# A helical minibinder against an ABC transporter's ATP-binding protein

A phenylalanine projected from one of the target's helices, and side chains from three helices of the starting binder gathered around its ring. The target was the ATP-binding protein of an ABC-2 type transport system from Thermoactinomycetaceae, or possibly one domain of it, and the binder had 94 residues.

Target sequence: MSNVELAVDVHGLSKSFGEKKVLKDINFTLKKGTTAVIKGSNGIGKTVFLSCLLGYQSVEQGEVMILGKSIKDRVFLRKNTGFISSDRHEFMDILTPNEYFRFIIDVYQLSVPQARITELAEQLLVTHELNHLIKELSFGTKKKIQLIGCLLYQPTVLVCDEIFEGLDADTVKYVQKSFQERKDLGLTTLFTTHIMHHADFVDEIFSLENGEIIPAMSITA

Starting binder: TVEEIIEKFAERLEEMGIDEAVEEFEEYVKENVETEEEVEEVAEQLLEYSFSLGLDFNILIRLLAFLKDYKLKPSTLKKIIKKYAKKRRIKLKN

Predicted structure:
Amino acid sequence: MSNVELAVDVHGLSKSFGEKKVLKDINFTLKKGTTAVIKGSNGIGKTVFLSCLLGYQSVEQGEVMILGKSIKDRVFLRKNTGFISSDRHEFMDILTPNEYFRFIIDVYQLSVPQARITELAEQLLVTHELNHLIKELSFGTKKKIQLIGCLLYQPTVLVCDEIFEGLDADTVKYVQKSFQERKDLGLTTLFTTHIMHHADFVDEIFSLENGEIIPAMSITA
Amino acid sequence: TVEEIIEKFAERLEEMGIDEAVEEFEEYVKENVETEEEVEEVAEQLLEYSFSLGLDFNILIRLLAFLKDYKLKPSTLKKIIKKYAKKRRIKLKN
């Protein structure tokens, strides 16, 4: 019987590539409504862990449950999770941000008024970019477009890889505020960063070291 | 056929991680799908069945970008997306 209090529930997760053991018998839980960070330098381990959580990478040993459901239930995952990454935006390059947002709305069958898109764009200072091709945008602006895309449907569990990298100070503050607002709505956010002073607002801190996840000292303690 | 290709992809998605199934699918398309018309149909089928296949937006973008880089013109892909969007908006009427 799954634990319905948990947003993320990982038991004995192991993952290797050839002879390299990247994840070693990880046990990890995160309660619904929690905002958490996994700290560390840029490295393959954090990205592999996040990829396993959402079913992008196969789980060699162990189990992963999201919101009490196996990650093998892909329809459930699609409905309830979101992932922010910078590595698969090539298709975005042939679209404008307005076309990209419309595509998300259509794919997820959302009822989102244009005013909502305009509001998010104003908050992230990208209003003047909405009709330029995404390929012409800076890395930081592309990240803002990706963030807006996720916020259009507000996934119950949001997973973000290196969310603060490449962002200006005003955007960092907006991301922090957005994650706090998600917490106020009872939504769950798990992200990675090596820039820990941007993560002082989180409920829980973890460290990924030597293929193992270790709780870190609580900011609130 | 394209339908058979999509059915095989669905099977592999249940047997392995999404990234691995997608890599196999991309290789299979390069080896077995020759014409732009066929690639257009693959794109249309991926969009149509994305929900039942459990493809999140990130994976859908990856697959469409792959098809664009393979044999699908960007202008044609935009037309396919607009056609899909029109079809979805009609379904959303009360």
């Amino acid at each position: 019987m799954s634990n319905v209090e948990l947003a993320v529930d990982v038991h004995g997760l192991s993952k290797s590539f050839g002879e390299k053991k990247v994840l070693k018998d990880i046990n990890f839980t995160l309660k619904k409504g929690t905002t958490a960070v996994i700290k560390g330098s840029n490295g393959i381990g954090k990205t592999v862990f996040l990829s396993c959580l959402l079913g992008y990478q196969s789980v060699e040993q162990g189990e992963v449950m999201i919101l009490g459901k196996s990650i093998k239930d892909r329809v459930f995952l699609r409905k309830n999770t979101g992932f922010i990454s910078s590595d698969r935006h090539e298709f975005m390059d042939i679209l404008t941000p307005n076309e990209y947002f419309r595509f998300i709305i259509d794919v997820y069958q959302l009822s989102v008024p244009q005013a909502r898109i305009t509001e998010l764009a104003e908050q992230l200072l990208v209003t003047h970019e909405l009709n330029h091709l995404i390929k012409e945008l800076s890395f930081g602006t592309k990240k803002k477009i990706q963030l807006i895309g996720c916020l259009l449907y507000q996934p119950t569990v949001l997973v973000c890889d290196e969310i603060f990298e490449g962002l200006d100070a005003d955007t960092v503050k907006y991301v922090q505020k957005s994650f706090q607002e998600r917490k106020d709505l009872g939504l769950t956010t798990l992200f990675t960063t090596h820039i820990m002073h941007h993560a002082d607002f989180v409920d829980e801190i973890f460290s990924l070291e030597n293929g193992e996840i270790i709780p870190a000292m609580s900011i609130t303690a | 056929t394209v339908e058979e290709i999509i059915e095989k992809f669905a099977e592999r998605l249940e047997e392995m991680g999404i990234d691995e199934a997608v890599e196999e699918f991309e290789e299979y398309v390069k080896e077995n799908v020759e014409t732009e018309e066929e690639v257009e149909e693959v794109a249309e089928q991926l969009l149509e069945y994305s929900f039942s296949l459990g493809l999140d937006f990130n994976i859908l973008i990856r697959l469409l970008a792959f098809l664009k880089d393979y044999k699908l013109k960007p202008s044609t892909l935009k037309k396919i997306i607009k056609k899909y969007a029109k079809k979805r908006r009609i379904k959303l009427k009360n």

The phenylalanine was target Phe103, part of a nonpolar surface that included target Phe91, Ile94, Tyr100, Ile104, Val107 and Tyr108. Binder helices 4 and 5 covered this surface, while helix 2 met a target loop around Tyr56. All structures and binding effects described here are a model's estimates, plausible but never measured. Each mutant of the binder was compared with the parent sequence, meaning the best design up to that point.

## Helices 4 and 5 on the nonpolar surface

The mutant Phe57Gln, Ile59Leu, Leu77Phe, Lys78Glu was predicted to bind worse and was set aside. Binder Phe57 had nestled among target Tyr100, Phe103, Ile104, Val107 and Tyr108. Glutamine hydrogen bonded to target Tyr100 but lost Phe103 and Val107. Binder Glu78 replaced a salt bridge to target Glu99 with a like-charge pairing, while Leu59 and Phe77 loosened their hold on target Tyr56 and Phe91, respectively. Any of these losses could have contributed.

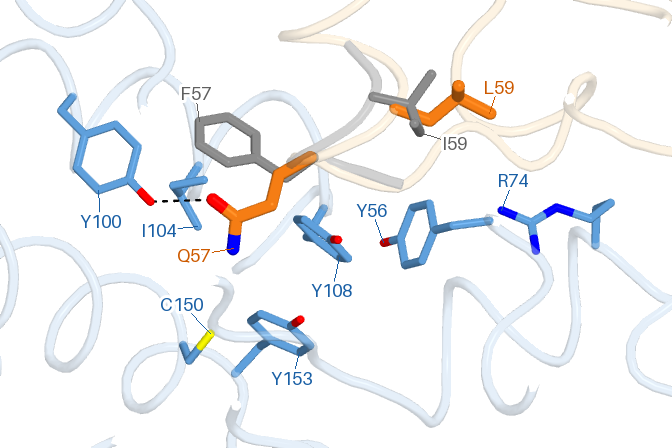
Phe57Gln and Ile59Leu near target Tyr56, Tyr100, Ile104 and Tyr108, with old side chains gray, new ones orange and target residues blue. Each close-up shows one of several predicted models, with close polar atoms joined by dashes; the description keeps to bonds found in a majority of the models.

Leu77Phe, Tyr84Met, Ala85Tyr and Arg88Tyr together decreased predicted affinity sharply, and the parent sequence was kept. Binder Arg88 had hydrogen bonded to target Gln109 and the backbone of Val107, whereas tyrosine simply lay against target Phe103 and Val107. Binder Met84 lost target Val107, Phe77 again lost Phe91, and Tyr85 met Arg102 instead of Asp106. The whole binder shifted, suggesting that the remodelled helix 5 no longer fitted its original seat.

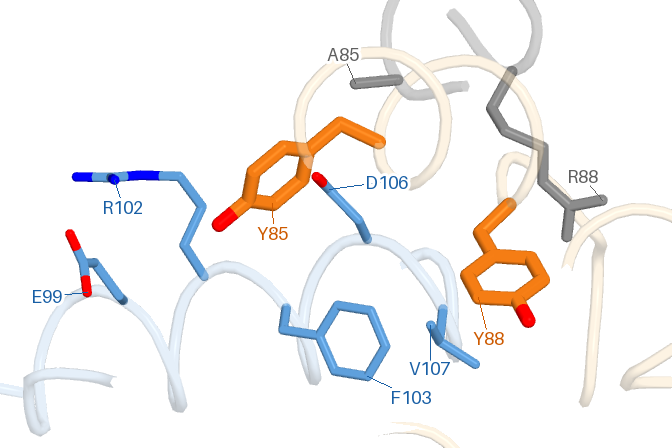
Arg88Tyr and Ala85Tyr near target Arg102, Phe103, Asp106 and Val107, with the old binder laid onto the new pose.

Combining Ser50Glu, Asn58Tyr and Lys78Arg was expected to reduce affinity greatly, so none was retained. Binder Glu50 formed a salt bridge with target Arg78 in place of hydrogen bonds, and Tyr58 rested on target Phe83 instead of bonding to its backbone. The arginine at binder position 78 still paired with target Glu99 but lost the lysine's contacts with Ile94 and Leu95. Binder Ile18 also lost its backbone bond to target Tyr56, and these losses may have outweighed the new salt bridge.

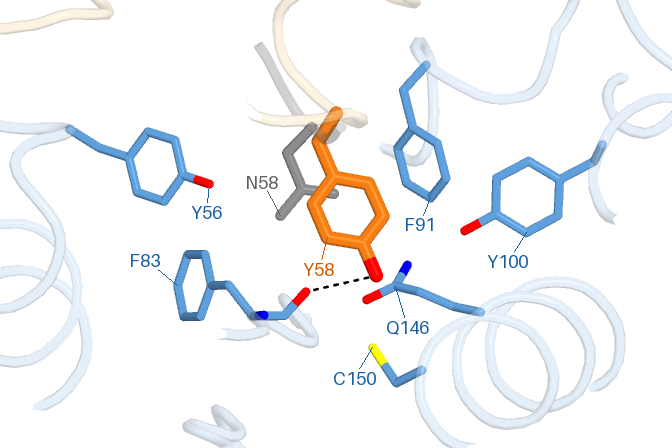
Asn58Tyr among target Tyr56, Phe83, Phe91 and Tyr100.

## The charged rim and the middle of helix 4

With Phe51Glu, Arg62Lys, Lys68Ile and Leu92Arg, predicted affinity increased, and this mutant became the parent sequence. Binder Phe51 had lain against target Val75, Arg78 and Lys79. Glutamate touched only Arg78, but its charge plausibly suited that basic patch. Binder Lys62 no longer crowded target Arg88 with a like charge, and Ile68 only grazed target Ile94. Binder Arg92 settled against target Gln109, although it also approached Arg102. Better electrostatics may have helped, but the contacts did not clearly explain the gain.

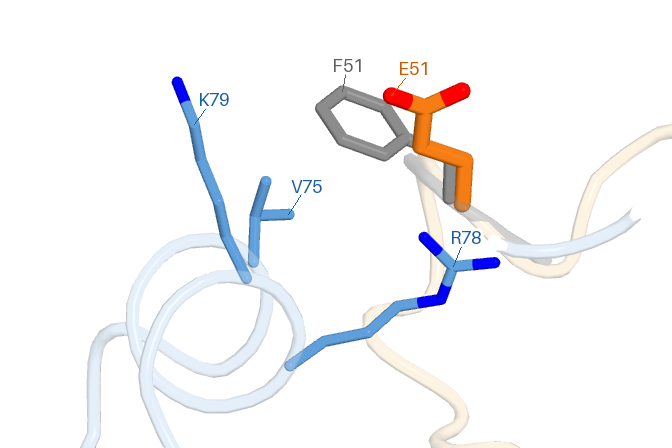
Phe51Glu beside target Val75, Arg78 and Lys79.

The mutant carrying Ile18Leu, Glu20Ser, Leu64Ile and Ile81Phe was predicted to bind far worse and was dropped. It could not be placed reliably on the target, so its contacts were unknown. In the parent sequence, Ile18 had paired its backbone with target Gly55 and Tyr56, Glu20 had only brushed target Ser58, and both Leu64 and Ile81 had pressed on target Phe103. Altered branching or added bulk may have spoiled a close fit, even though the nonpolar positions stayed nonpolar.

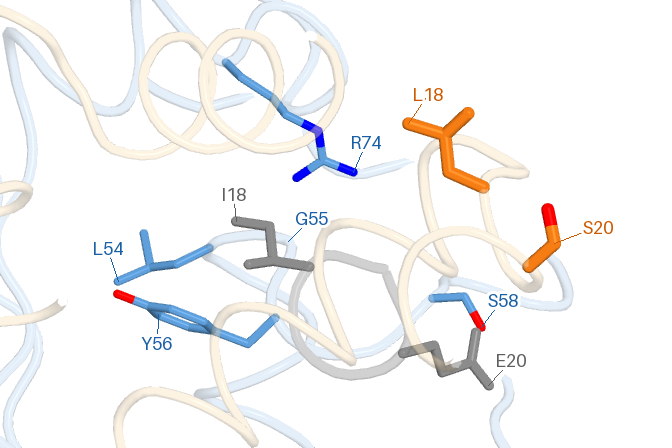
Ile18Leu and Glu20Ser near target Gly55, Tyr56, Ser58 and Arg74, with the mutant laid onto the parent's pose.

Ile68Tyr, Leu77Asn and Ile81Leu brought a large decrease in predicted affinity and were not carried forward. Binder Tyr68 made firmer contact with target Ile94, and Leu81 added target Leu95 while keeping Phe103. Binder Asn77, however, lost target Met92 and set a polar amide against Ile94, probably a poor match. Farther away, hydrogen bonds from the start of helix 4 to target Phe83 and Tyr108 disappeared.

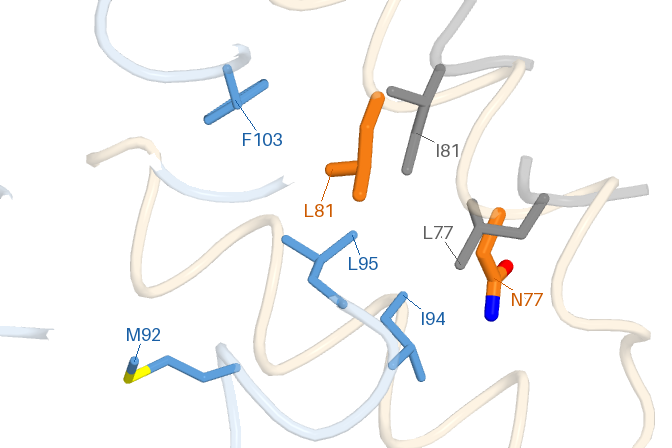
Ile81Leu and Leu77Asn near target Met92, Ile94, Leu95 and Phe103.

A mutant with Leu55Phe, Asp56Pro, Lys62Arg and Leu64Asp was expected to have much lower affinity, leaving the parent sequence in place. No dependable binding orientation emerged. Binder Leu64 had rested on target Met92 and Phe103, where a carboxylate would likely be costly to bury. Proline also could not reproduce the side-chain hydrogen bonding available to binder Asp56, which had bonded to target Tyr56, and it may have distorted the loop through which Leu55 held target Arg78.

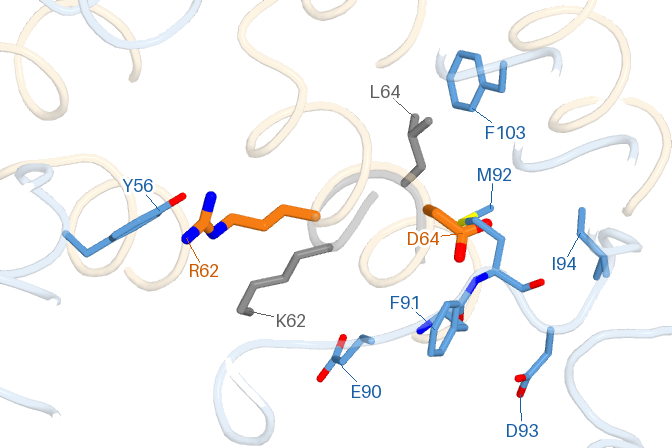
Leu64Asp and Lys62Arg near target Glu90, Phe91, Met92 and Phe103, with the mutant laid onto the parent's pose.

## Contacts with the target's loops

Asn58Tyr, Ala65Ser and Asp69Lys were together expected to enhance affinity, and all three entered the parent sequence. Where binder Asn58 had bonded to the backbone of target Phe83, tyrosine lay among target Tyr56, Phe83 and His89 and hydrogen bonded to Asp87. Binder Ser65 bonded to the backbone of target Glu90 and Phe91, and Lys69 brought a complementary charge against Glu90. Asn58Tyr had also appeared in a much poorer mutant, without the His89 and Asp87 contacts, so any benefit probably depended on the accompanying residues.

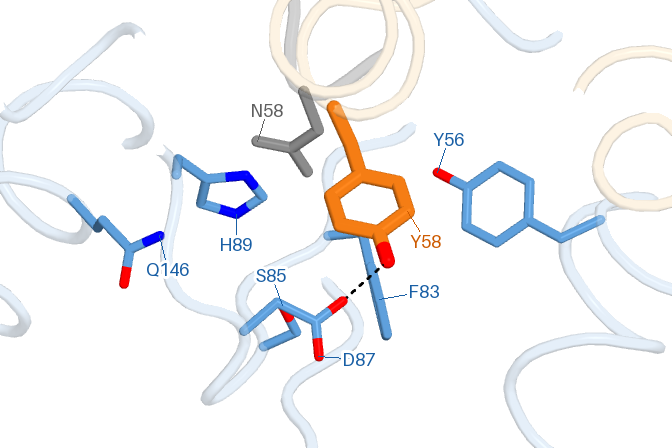
Asn58Tyr among target Tyr56, Phe83, Asp87 and His89.

Predicted affinity fell steeply with Leu55Lys, Tyr58Leu, Leu60Phe and Lys78Thr, and the mutant was discarded. Its position on the target was too uncertain to interpret. Leucine lacked the hydroxyl that had linked binder Tyr58 to target Asp87, and threonine lacked the charge that had paired binder Lys78 with target Glu99. Binder Phe60 may also have been too bulky for the leucine's place against target Phe103 and Val107.

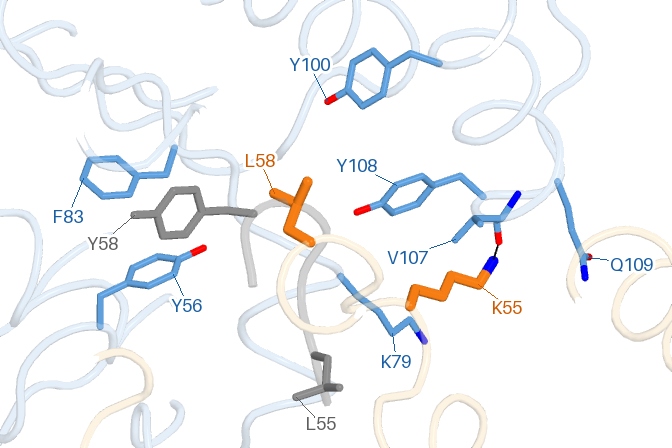
Tyr58Leu and Leu55Lys near target Tyr56, Phe83, Val107 and Tyr108.

Asp19Asn, Pro74Asp and Ala85Arg left predicted affinity about the same, and the parent sequence stood. Binder Asn19 lost a hydrogen bond to target Gln57 but preserved the backbone pairing with Tyr56, and Asp74 touched target Ile94 as proline had. Binder Arg85 kept target Asp106 while approaching the like-charged Arg102. These positions seemed to tolerate some change, although opposing effects could have cancelled.

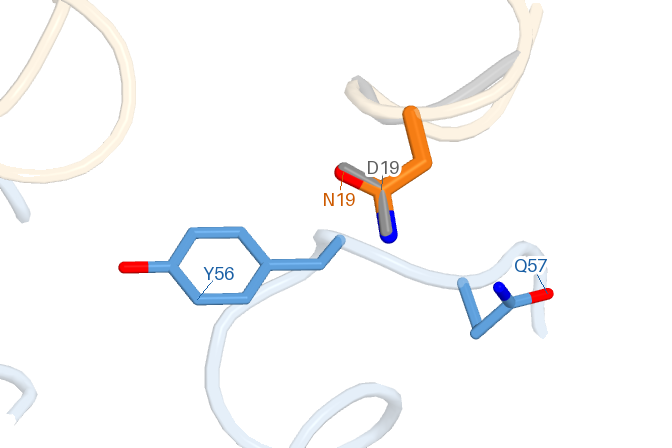
Asp19Asn beside target Tyr56 and Gln57.

## Around target Phe103 and Val107

The mutant Leu53Asn, Phe57Trp, Lys78Glu was predicted to bind much worse and was rejected. It yielded no trustworthy complex. Binder Leu53 had scarcely reached target Arg74, which made the other mutations likelier causes. Tryptophan may have overfilled the pocket lined by target Tyr100, Ile104 and Tyr108, and glutamate again removed the positive partner of target Glu99.

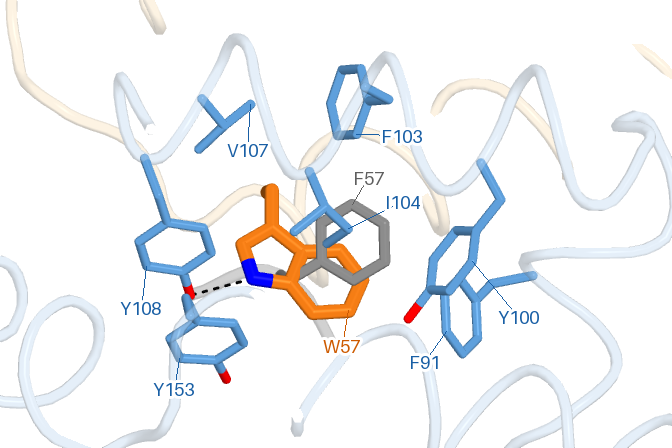
Phe57Trp among target Tyr100, Phe103, Ile104, Val107 and Tyr108.

Ile59Leu, Leu60Phe and Leu64Asp were expected to reduce affinity severely and were not adopted. Binder Leu59 still touched target Tyr56, but Phe60 made no lasting contact where leucine had met target Phe103 and Val107. Binder Asp64 left target Phe103 and barely reached Phe91. With binder Leu47 also detached from target Phe103, stripping the nonpolar cover from that ring was a likely cause.

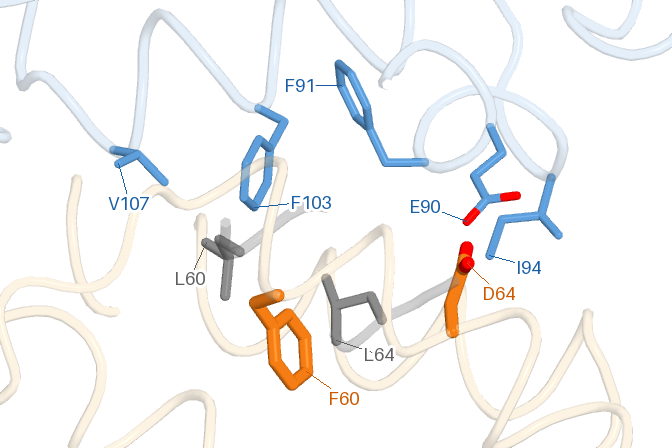
Leu64Asp and Leu60Phe near target Phe91, Phe103 and Val107.

For Tyr58Thr, Ile59Ser and Arg88Tyr, the decrease in predicted affinity was large, and the parent sequence remained. Binder Thr58 bonded to the backbone of target Phe83 but gave up the ring's packing and its link to Asp87. Binder Ser59 hardly touched target Tyr56. Binder Tyr88 bonded to the backbone of target Gln109 but lost the arginine's bonds to the backbone of Asp106 and Val107, at a helix end that probably favored a positive group.

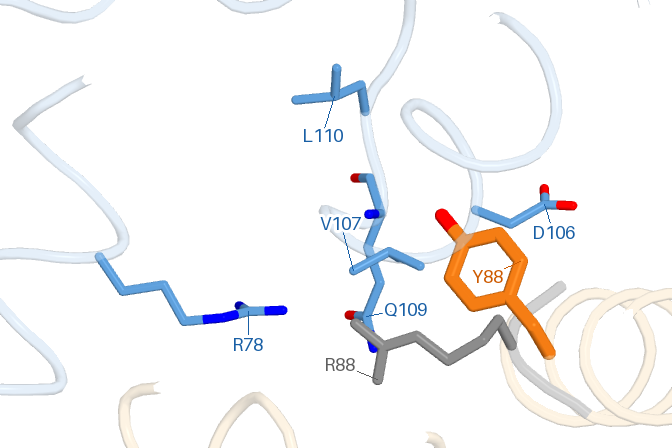
Arg88Tyr near target Asp106, Val107, Gln109 and Leu110.

The mutant with Phe57Val, Ser65Asn and Lys91Ile was predicted to bind about as well as the parent sequence and did not replace it. Binder Val57 lost target Tyr100 and Phe103 but kept Ile104, Val107 and Tyr108, while binder Ile61 now reached Tyr100, perhaps compensating. Binder Asn65 lost the serine's hydrogen bonds, and position 91 stayed marginal. Neither an aromatic ring at 57 nor serine at 65 therefore appeared essential.

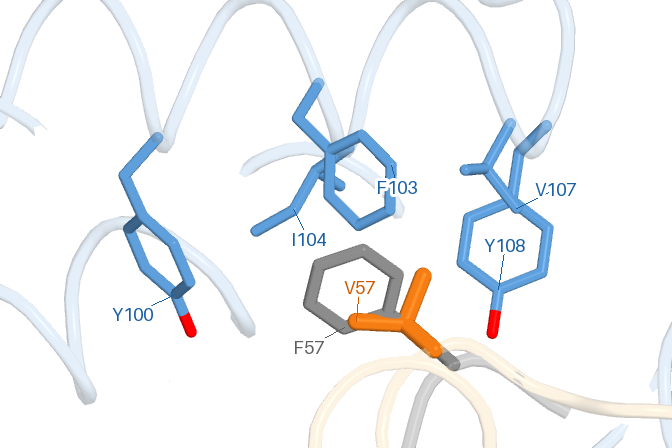
Phe57Val among target Tyr100, Phe103, Ile104, Val107 and Tyr108.

## The flanks of the interface

Gly54Pro, Tyr84Ala and Ala85Asn lowered predicted affinity considerably and were left behind. Alanine could not reach target Phe103 and Val107, which binder Tyr84 had covered. Binder Asn85 gained a hydrogen bond to target Asp106 and Pro54 leaned on target Arg74, but neighboring Leu55 lost its backbone bond to target Arg78. The missing ring and a stiffened loop were both plausible causes.

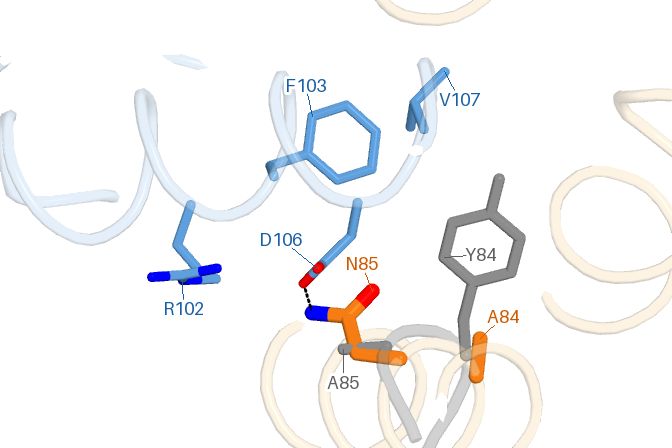
Tyr84Ala and Ala85Asn near target Arg102, Phe103, Asp106 and Val107.

A much weaker affinity was predicted for Glu14Leu, Tyr58Ser, Ile68Val and Leu77Asn, so the parent sequence was unchanged. Binder position 14 stayed clear of the target, and Ser58 kept only a faint contact with target Tyr56. Binder Val68 lost target Glu90, Phe91 and Ile94, and Asn77 also lost Phe91. New salt bridges from helix 2 apparently could not make up for the lost packing.

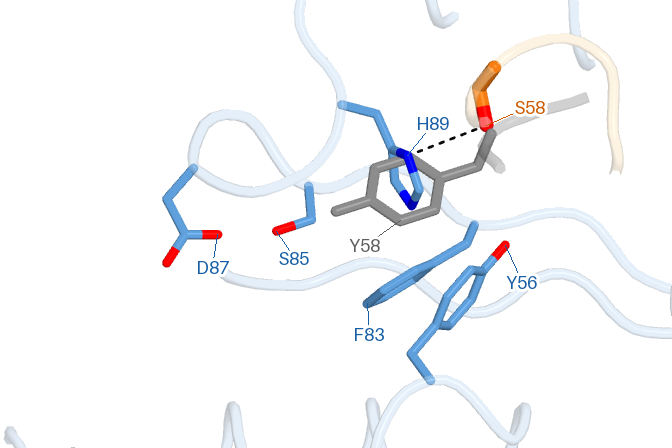
Tyr58Ser near target Tyr56, Phe83, Asp87 and His89.

The mutant Ser50Ala, Leu55Gln, Arg89Gln was predicted to bind far worse and was not kept. Binder Ser50 had offered little contact to lose. Binder Gln55 lay against target Val107 without the former backbone bond to target Arg78, and Gln89 lost the salt bridge to target Asp106. Binder Phe57 also lost its bond to target Tyr108, suggesting a disturbance that spread from the loop into helix 4.

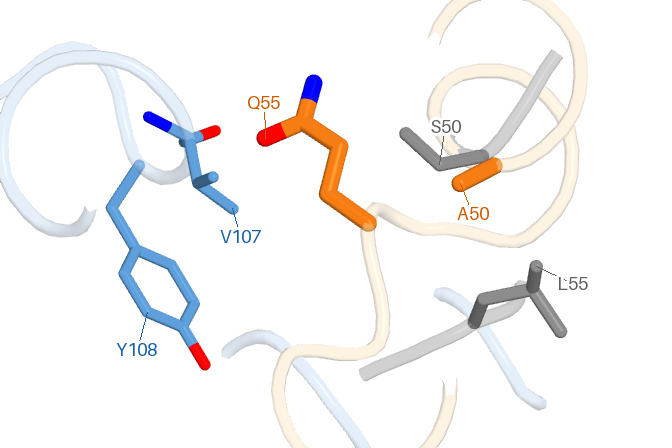
Leu55Gln and Ser50Ala with target Val107 and Tyr108, with the old binder laid onto the new pose.

## What the site favored

The best design carried Phe51Glu, Asn58Tyr, Arg62Lys, Ala65Ser, Lys68Ile, Asp69Lys and Leu92Arg. It was predicted to bind far better than the starting binder, and its interface was modelled with confidence.

Final binder: TVEEIIEKFAERLEEMGIDEAVEEFEEYVKENVETEEEVEEVAEQLLEYSESLGLDFYILIKLLSFLIKYKLKPSTLKKIIKKYAKKRRIKRKN

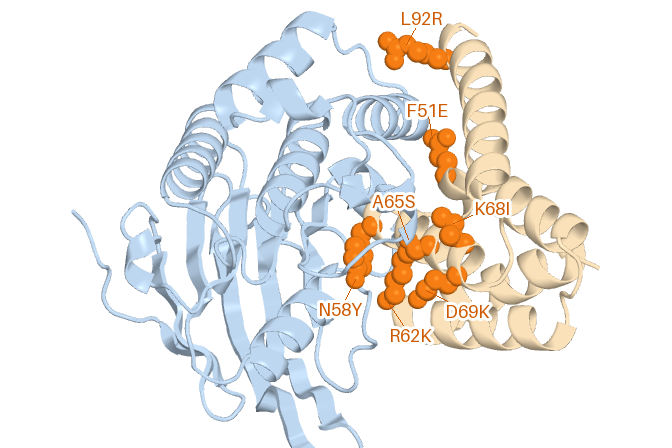
The final complex, with the target pale blue, the binder pale orange and side chains that differ from the start as orange spheres.

Because mutations always came in groups, the preferences of individual positions remained inferences. The predictions favored a closely fitted nonpolar core, with binder Leu60, Leu64, Leu77, Ile81 and Tyr84 covering target Phe91, Ile94, Phe103 and Val107. Binder position 57 suited a nonpolar side chain no larger than phenylalanine. Position 58 suited tyrosine when it could both pack among the target's rings and reach Asp87.

Around this core, the predictions favored binder Lys78 opposite target Glu99, Arg89 opposite Asp106, and Arg88 bonding to the backbone of Asp106 and Val107. Binder Glu51 and Lys69, each beside an opposite charge, belonged to improved mutants. Backbone bonds from binder Ile18 and Asp19 to the target's Tyr56 loop, and from Leu55 to target Arg78, secured the other side.

The changes to avoid, judging by the predictions, were polar or charged residues in the core, larger rings at binder positions 57, 60, 77 and 81, smaller side chains at 58 and 84, replacement of Lys78 or Arg88, and remodelling of the loop at 54 to 56.